# Mutating a minibinder against a bleomycin resistance protein

The target was the bleomycin resistance protein from Chloroflexota.

Target sequence: MLIEQGRQAALTSIAPRFTVGDLEQALTFYEQLGFVATYQDEGFAIIERDGIDLHLNPSEELPKRHSVCWIGVTNIEALYQEYLPTNAISSPLVAQSWGLKEFSIRDPFRNLILFAESISEEEASAEEGA

Starting binder sequence: SEEEERRARRRRRRLRRAAERLLESAQAGDEDPDVARVKLAQIILAAERSGDPKPAPLIRFVREAIRRVPQ

Modelled complex:
Amino acid sequence: MLIEQGRQAALTSIAPRFTVGDLEQALTFYEQLGFVATYQDEGFAIIERDGIDLHLNPSEELPKRHSVCWIGVTNIEALYQEYLPTNAISSPLVAQSWGLKEFSIRDPFRNLILFAESISEEEASAEEGA
Amino acid sequence: SEEEERRARRRRRRLRRAAERLLESAQAGDEDPDVARVKLAQIILAAERSGDPKPAPLIRFVREAIRRVPQ
């Protein structure tokens, strides 16, 4: 129930929905990334890692525009190393000059997740190139 | 403050190069256009938040780059 300081509203969660062409194939893919199904029936699944929920909805036709989301991460280097042995990584880990270190994964249905962690100006400026 | 100006110029150059690379990548089909637009917008936000006394020319450049992202 609402026990927080009176009537002040706050958002508490989000769950992006990804359309997938085959639910079991999608579940297998996300399991290797550390997600676990917290609900599943033949019509959809809810998967979760570290308090981040995703909804997987099967469809015979994939949408023309795939889903994209950013997920904030702590210790992004460790996450990247965890994902390296998978075939999921779409873009490598890069410290961007605009203050984020990020990499991405792409599922078999073109859905894209960018993982990002804020970095210091010193680390962002080190990108100045070789 | 002379050091601050040099830091600001260096930062503007880095951000401009990043915007050019993002646009080129999107034009080449190597970057999702919607993702490229968001990243370009993040460059604008970084420029606005940096304390740079003269961010406007960079911001205009990046807004034009957003317009040139395909599709």
């Amino acid at each position: 129930m609402l026990i927080e300081q009176g009537r002040q509203a706050a958002l508490t969660s989000i769950a992006p929905r990804f359309t997938v062409g085959d639910l079991e194939q999608a579940l297998t893919f996300y399991e290797q990334l550390g997600f676990v199904a917290t609900y599943q029936d033949e019509g959809f699944a809810i998967i979760e890692r570290d308090g981040i929920d995703l909804h997987l909805n099967p469809s015979e036709e994939l949408p023309k525009r795939h889903s994209v989301c950013w997920i904030g991460v702590t210790n992004i280097e460790a996450l990247y190393q965890e994902y390296l042995p998978t075939n999921a990584i779409s873009s490598p880990l890069v410290a961007q000059s605009w203050g984020l270190k990020e990499f991405s994964i792409r599922d078999p249905f073109r859905n894209l997740i960018l993982f990002a962690e804020s970095i210091s100006e010193e680390e962002a400026s080190a990108e100045e190139g070789a | 403050s002379e050091e601050e100006e040099r830091r600001a110029r260096r930062r503007r150059r880095r951000l401009r190069r990043a915007a050019e690379r993002l646009l080129e990548s999107a034009q080449a089909g190597d970057e999702d256009p919607d993702v490229a637009r968001v990243k370009l917008a993040q460059i604008i936000l970084a420029a606005e938040r940096s304390g740079d006394p003269k961010p406007a020319p960079l911001i205009r450049f990046v807004r034009e780059a957003i317009r040139r992202v395909p599709q």

Every structure and binding effect here came from a prediction model, and none was measured.

## Trial 1: D34Q+Q42F+I43M

Predicted affinity for the D34Q+Q42F+I43M variant went down, so the starting binder remained the reference, the design to beat. Its Asp34 had formed a salt bridge with target Arg65, while its Gln42 hydrogen-bonded to target Trp98 and its Ile43 lay against that ring. The variant could not be placed reliably, possibly because it gave up both polar interactions at once.

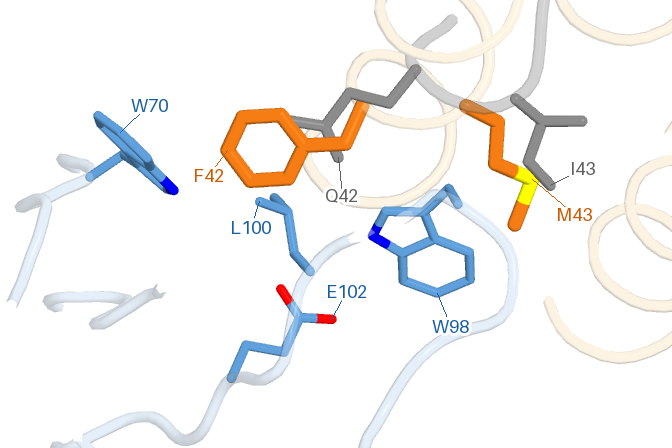
Q42F and I43M near target Trp70 and Trp98, with old side chains in gray, new ones in orange and target residues in blue. Only one of the repeated predictions is pictured each time, with dashes for its possible hydrogen bonds; the text follows the consensus of the predictions, so the two can differ.

## Trial 2: L15F+R37S+Q42E

What L15F+R37S+Q42E did, basically, was boost predicted binding a great deal, and it became the reference. Binder Phe15 kept leucine's contact with target Trp98, though not Ser97, and position 37 stayed off the interface. Binder Glu42 hydrogen-bonded to both target Trp70 and Trp98, where glutamine had reached only Trp98. A carboxylate can accept bonds from two indole NH groups, which may have outweighed repulsion from nearby target Glu102, but no mutation was tested alone.

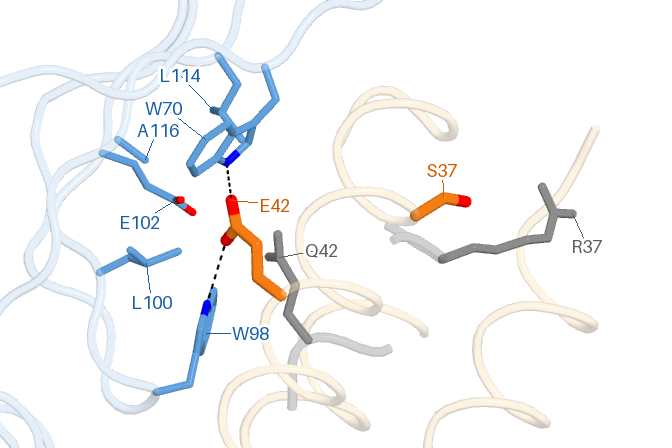
Q42E and R37S, shown with target Trp70, Trp98, Leu100 and Glu102.

## Trial 3: S25G+K39Q+E48L

With S25G+K39Q+E48L, the reference was outperformed in the prediction, and all three mutations were carried forward. Only position 39 touched the target: glutamine kept lysine's packing against target Trp98 and Glu102 and added a hydrogen bond to Glu102. Binder Asp34 also gained a salt bridge to target Arg106. Either could have helped, as could indirect effects of the other two mutations.

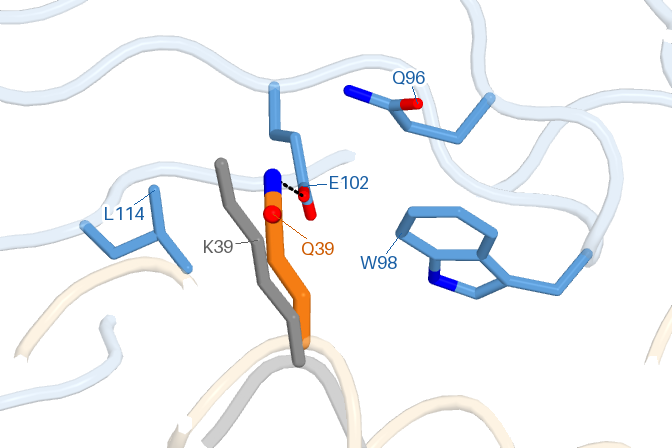
K39Q beside target Gln96, Trp98, Glu102 and Leu114.

## Trial 4: R11K+R17K+I43V

Predicted affinity for the R11K+R17K+I43V variant stayed about the same, so the reference was kept. Binder Lys11 made a salt bridge with target Glu121, which arginine had only grazed, while binder Lys17 lost arginine's bridge to target Glu128. Valine at 43 still reached target Trp98. One bridge may simply have paid for the other.

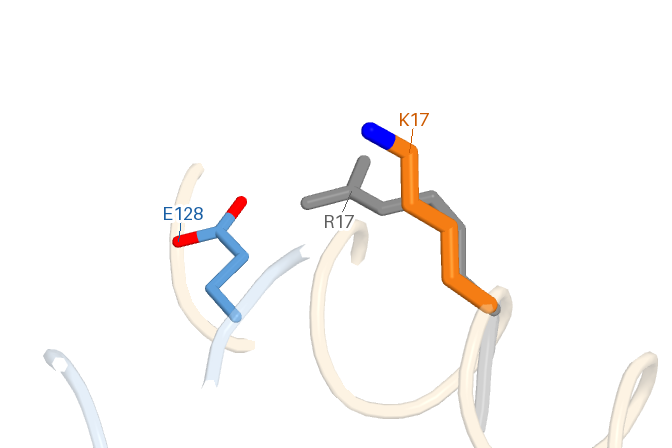
R17K and target Glu128.

## Trial 5: F15V+D34L+Q39L

What F15V+D34L+Q39L did was sharply reduce predicted binding, and it was dropped. No dependable pose emerged, leaving only the old contacts to reason from. Valine offered target Trp98 less surface than phenylalanine had. The leucines could not reproduce the bonds from binder Asp34 to target His66 and Arg106, or from binder Gln39 to target Glu102.

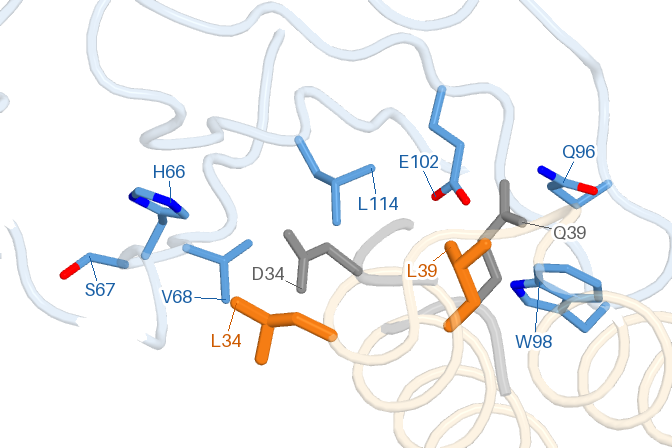
D34L and Q39L with target His66, Val68, Trp98 and Glu102.

## Trial 6: R11W+R14Y+Q39V+E42W

Against R11W+R14Y+Q39V+E42W, the reference remained by far the better predicted binder. The variant's placement was uncertain. Binder Arg11 had hardly engaged the target, but binder Arg14 had hydrogen-bonded to the backbone of target Ser97, and positions 39 and 42 had made hydrogen bonds too. Bulky or nonpolar replacements probably fitted these polar sites poorly.

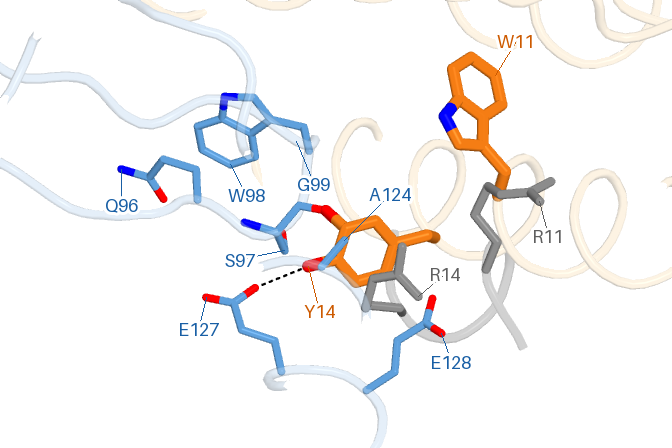
R14Y and R11W near target Ser97, Trp98, Ala124 and Glu128.

## Trial 7: Q27R+Q39K+L48E

Predicted affinity for the Q27R+Q39K+L48E variant fell steeply, and the reference stood. Binder positions 27 and 48 made no lasting contact before or after. Lysine at 39 still touched target Trp98 but lost Glu102, and binder Asp34 lost its bridge to target Arg106. This roughly mirrored trial 3, although positions 39 and 48 again changed together.

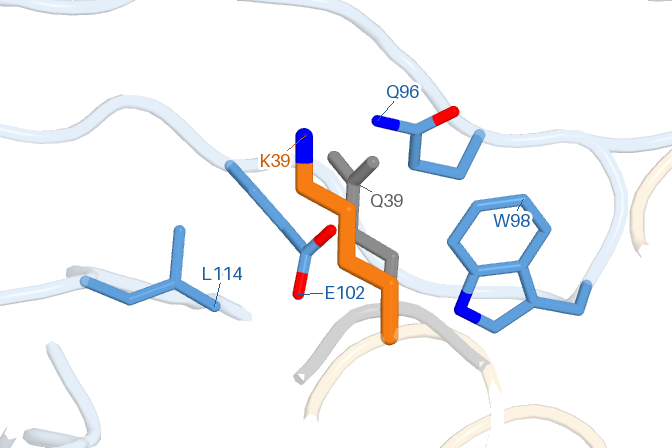
Q39K among target Gln96, Trp98, Glu102 and Leu114.

## Trial 8: F15L+A18G+R21E+E42S

The net effect of F15L+A18G+R21E+E42S was much weaker predicted binding, so it was discarded. Binder Leu15 still rested on target Trp98, but glycine at 18 barely reached the ring that alanine had packed against. Serine at 42 lost both hydrogen bonds to the target's tryptophans, presumably being too short. Position 21 made no stable contact either way, so a looser hold on those rings seemed the likeliest cause.

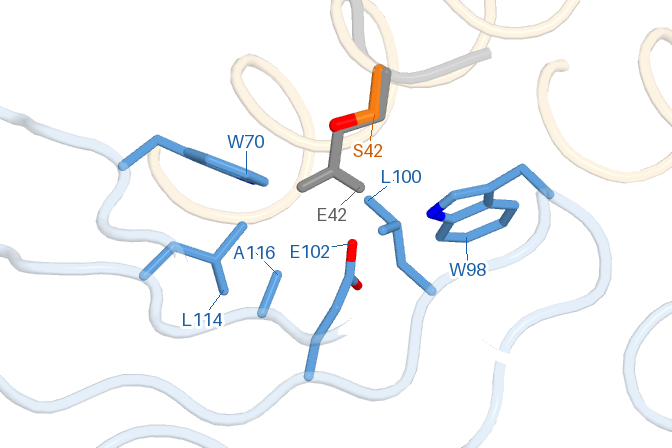
E42S with target Trp70, Trp98, Leu100 and Glu102.

## Trial 9: F15D+D32L+E42G

Set beside F15D+D32L+E42G, the reference was predicted to bind far better and stayed. The model found no convincing pose for the variant. The mutations put a charge where binder Phe15 had met target Trp98, removed the acid paired with target Arg106, and deleted the side chain linking target Trp70 and Trp98. Any of these could have hurt.

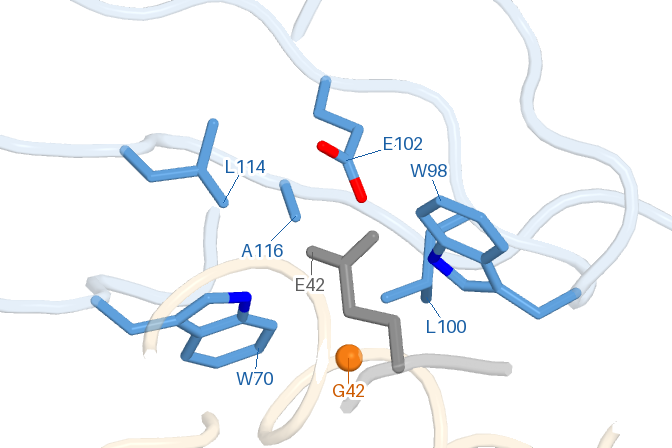
E42G near target Trp70, Trp98 and Leu100.

## Trial 10: F15Y+L22W+Q71E

Computed affinity for the F15Y+L22W+Q71E variant went down a long way, leaving the reference in place. Binder Tyr15 still lay on target Trp98, but tryptophan at 22 lost leucine's contact with that ring, perhaps because it was too large. Position 71 gave up only a glancing touch with target Arg65. Elsewhere, binder Val35 came away from target Leu112.

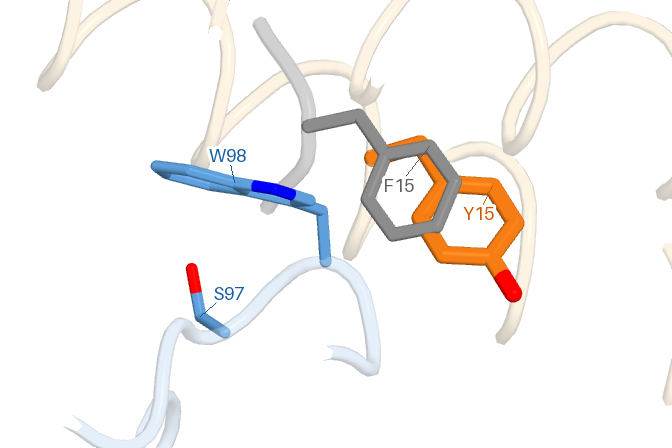
F15Y beside target Ser97 and Trp98.

## Trial 11: D34A+Q39Y+G51P

What D34A+Q39Y+G51P did was cut predicted binding heavily, and it was not kept. Alanine at 34 lost aspartate's bonds to target His66 and Arg106. Tyrosine at 39 reached target Leu114 but lacked the hydrogen bond to Glu102, and proline at 51 sat away from the target. Extra packing apparently did not make up for the missing polar bonds.

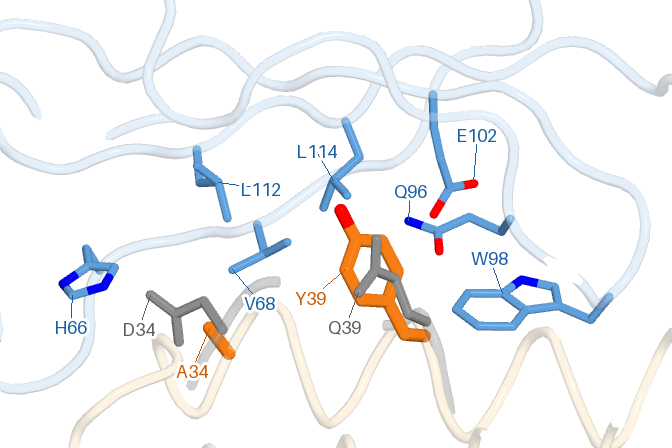
Q39Y and D34A with target His66, Val68, Trp98, Glu102 and Leu114.

## Trial 12: E5A+E31K+A41S+R67P

With E5A+E31K+A41S+R67P, the reference was beaten on predicted binding, and this variant took its place. None of these binder positions held a steady contact with the target before or after, so the contacts did not explain the gain. A shift in the binder's charge or conformation was possible, but only a guess.

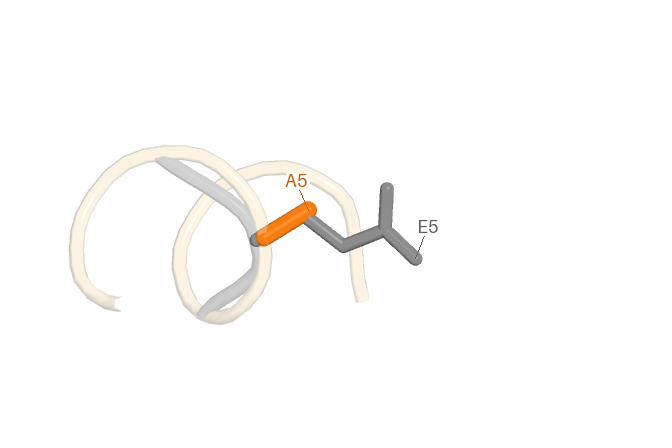
E5A, with no target residue near enough to draw.

## Trial 13: R13K+Q39K+E42Q

Predicted affinity for the R13K+Q39K+E42Q variant dropped far below that of the new reference, which was retained. Glutamine at 42 removed the like-charge pairing with target Glu102 but lost the hydrogen bonds to target Trp70 and Trp98. Lysine at 39 lost the hydrogen bond to Glu102, and position 13 stayed out of contact. Relieving the repulsion seemed not to be worth those bonds.

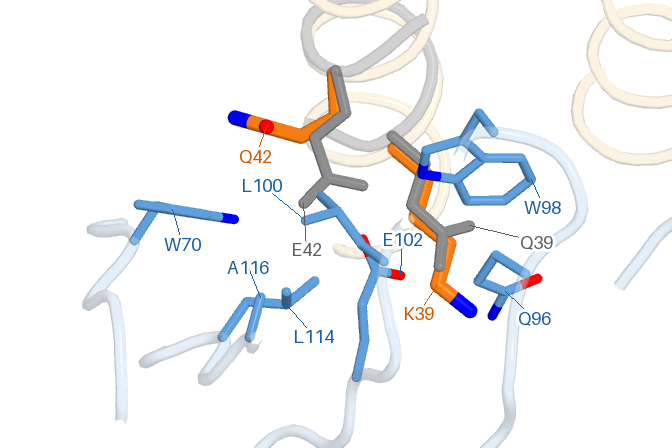
E42Q and Q39K near target Trp70, Trp98 and Glu102.

## Trial 14: F15Y+D32Q+Q39K

Basically, F15Y+D32Q+Q39K reduced modelled binding severely and was set aside. Its pose was too uncertain to read contacts from. Neutral glutamine could not replace the salt bridge from binder Asp32 to target Arg106, and the other mutations both altered residues lying against target Trp98, so the damage may have been shared.

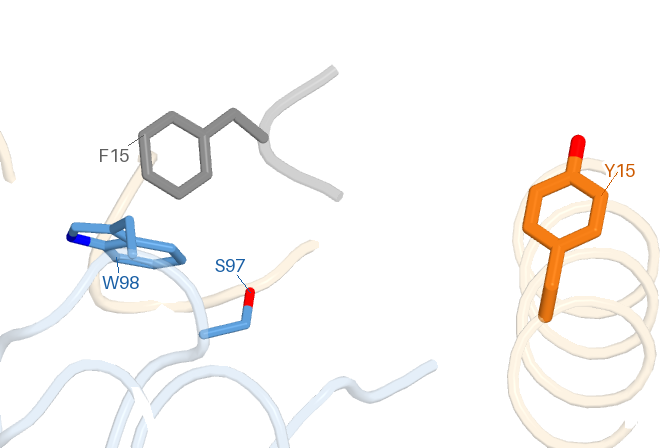
F15Y by target Ser97 and Trp98, with the variant laid onto the reference's pose.

## Trial 15: F15Y+R21M+D34L

Compared with F15Y+R21M+D34L, the reference stayed well ahead in predicted binding, by a large margin. Binder Tyr15 kept its contact with target Trp98, and position 21 remained unengaged. Leucine at 34 nestled against target His66, Val68 and Leu112 but lost aspartate's hydrogen bond and salt bridge, while binder Val38 slipped off target Trp70. This suggested that filling the space at 34 was not enough.

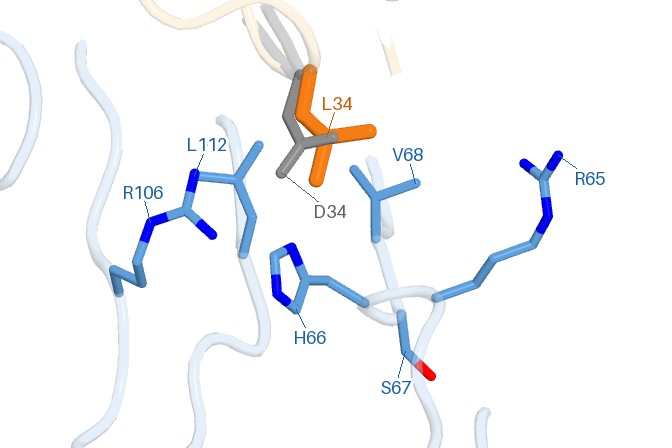
D34L among target His66, Val68, Arg106 and Leu112.

## Trial 16: A5E+A8G+R13K+Q39R

Predicted affinity for the A5E+A8G+R13K+Q39R variant fell sharply, and nothing was carried forward. Arginine at 39 made a salt bridge with target Glu102 in place of glutamine's hydrogen bond. However, binder Arg14 lost target Ser125, and binder Arg17 lost its bridge to target Glu128. The other mutations made no target contact, though glycine at 8 may have loosened the first helix.

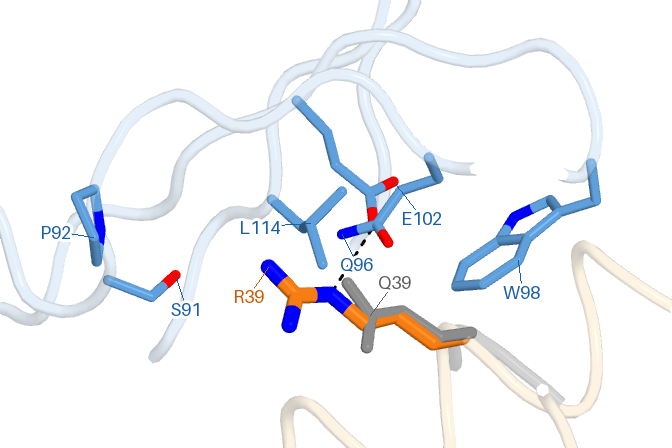
Q39R with target Gln96, Trp98, Glu102 and Leu114.

## Trial 17: R21M+Q39L+E42V

What R21M+Q39L+E42V did was greatly weaken predicted binding, so the reference held. The model could not settle on a pose. Binder Arg21 had had no regular partner, but positions 39 and 42 had hydrogen-bonded to target Glu102, Trp70 and Trp98. Leucine and valine side chains cannot do that, which probably mattered despite the largely hydrophobic surroundings.

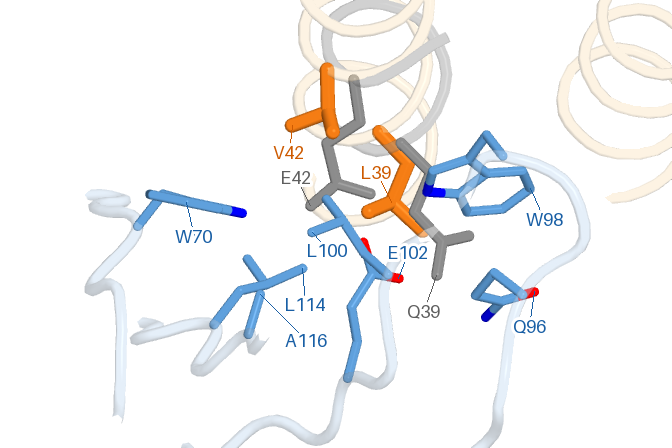
E42V and Q39L beside target Trp70, Trp98, Leu100 and Glu102.

## Trial 18: A5E+F15Y+Q39K

Against A5E+F15Y+Q39K, the reference remained the better predicted binder. Position 5 was off the interface, and binder Tyr15 still met target Trp98. Lysine at 39 kept glutamine's packing without its hydrogen bond to target Glu102, and binder Val38 lost touch with target Trp70. Either loss might have contributed.

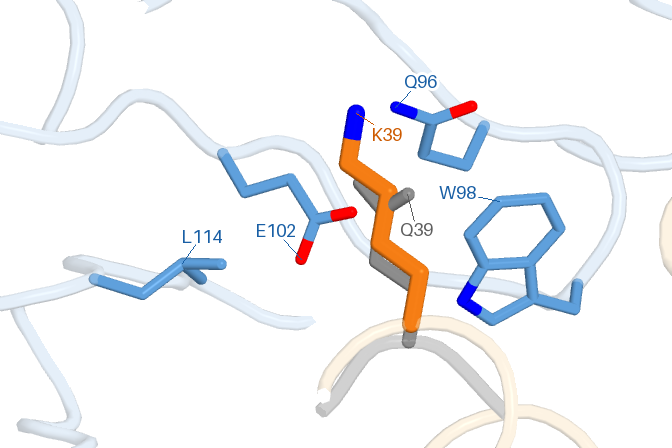
Q39K next to target Trp98 and Glu102.

## Trial 19: F15Y+Q39K+S41A+P57A

Predicted affinity for the F15Y+Q39K+S41A+P57A variant went down steeply, and it was dropped. Binder Tyr15 stayed on target Trp98, while binder Lys39 reached target Leu114 but again lacked the hydrogen bond to Glu102. Positions 41 and 57 did not engage the target, so the contacts left it unclear why the fall exceeded that in trial 18.

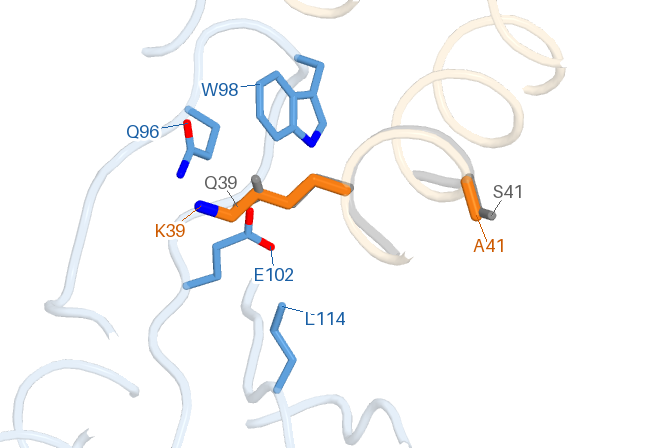
Q39K and S41A, shown with target Gln96, Trp98, Glu102 and Leu114.

## The resulting design

The best predicted binder was the trial 12 variant, which combined the mutations of trials 2, 3 and 12. It had a confidently modelled interface and was expected to bind far better than the starting design.

Final sequence: SEEEARRARRRRRRFRRAAERLLEGAQAGDKDPDVASVQLSEIILAALRSGDPKPAPLIRFVREAIPRVPQ

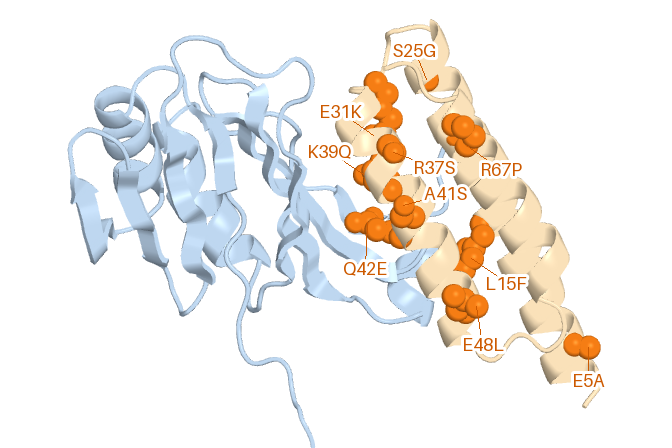
The whole final complex, with the target in pale blue, the binder in pale orange and side chains that differ from the start as orange spheres.

## What this target wanted from a binder

The predictions favored a hydrophobic cradle around target Trp98, built from binder Phe15, Ala18, Leu22, Ile43 and Ala46. Alongside it, binder Val35 and Val38 covered target Leu112, Trp70 and Leu114.

Within that packing, they favored specific polar side chains: glutamate at 42 to accept hydrogen bonds from target Trp70 and Trp98, and neutral glutamine at 39 to bond with target Glu102. At one edge, binder Asp32 and Asp34 paired with target Arg106, and Asp34 also bonded to target His66. At the other, binder Arg14 and Arg17 paired with target Glu121 and Glu128.

They disfavored variants that neutralized the acids at 32, 34 or 42, shrank Ala18, enlarged Leu22 or replaced Phe15, even with tyrosine. Every variant that replaced Gln39 also lost, including those offering target Glu102 a positive charge. Mutations always came in groups, so these preferences remained inferences, but the recurring thing to avoid was trading a well-placed hydrogen bond for bulk or an apparently better charge match.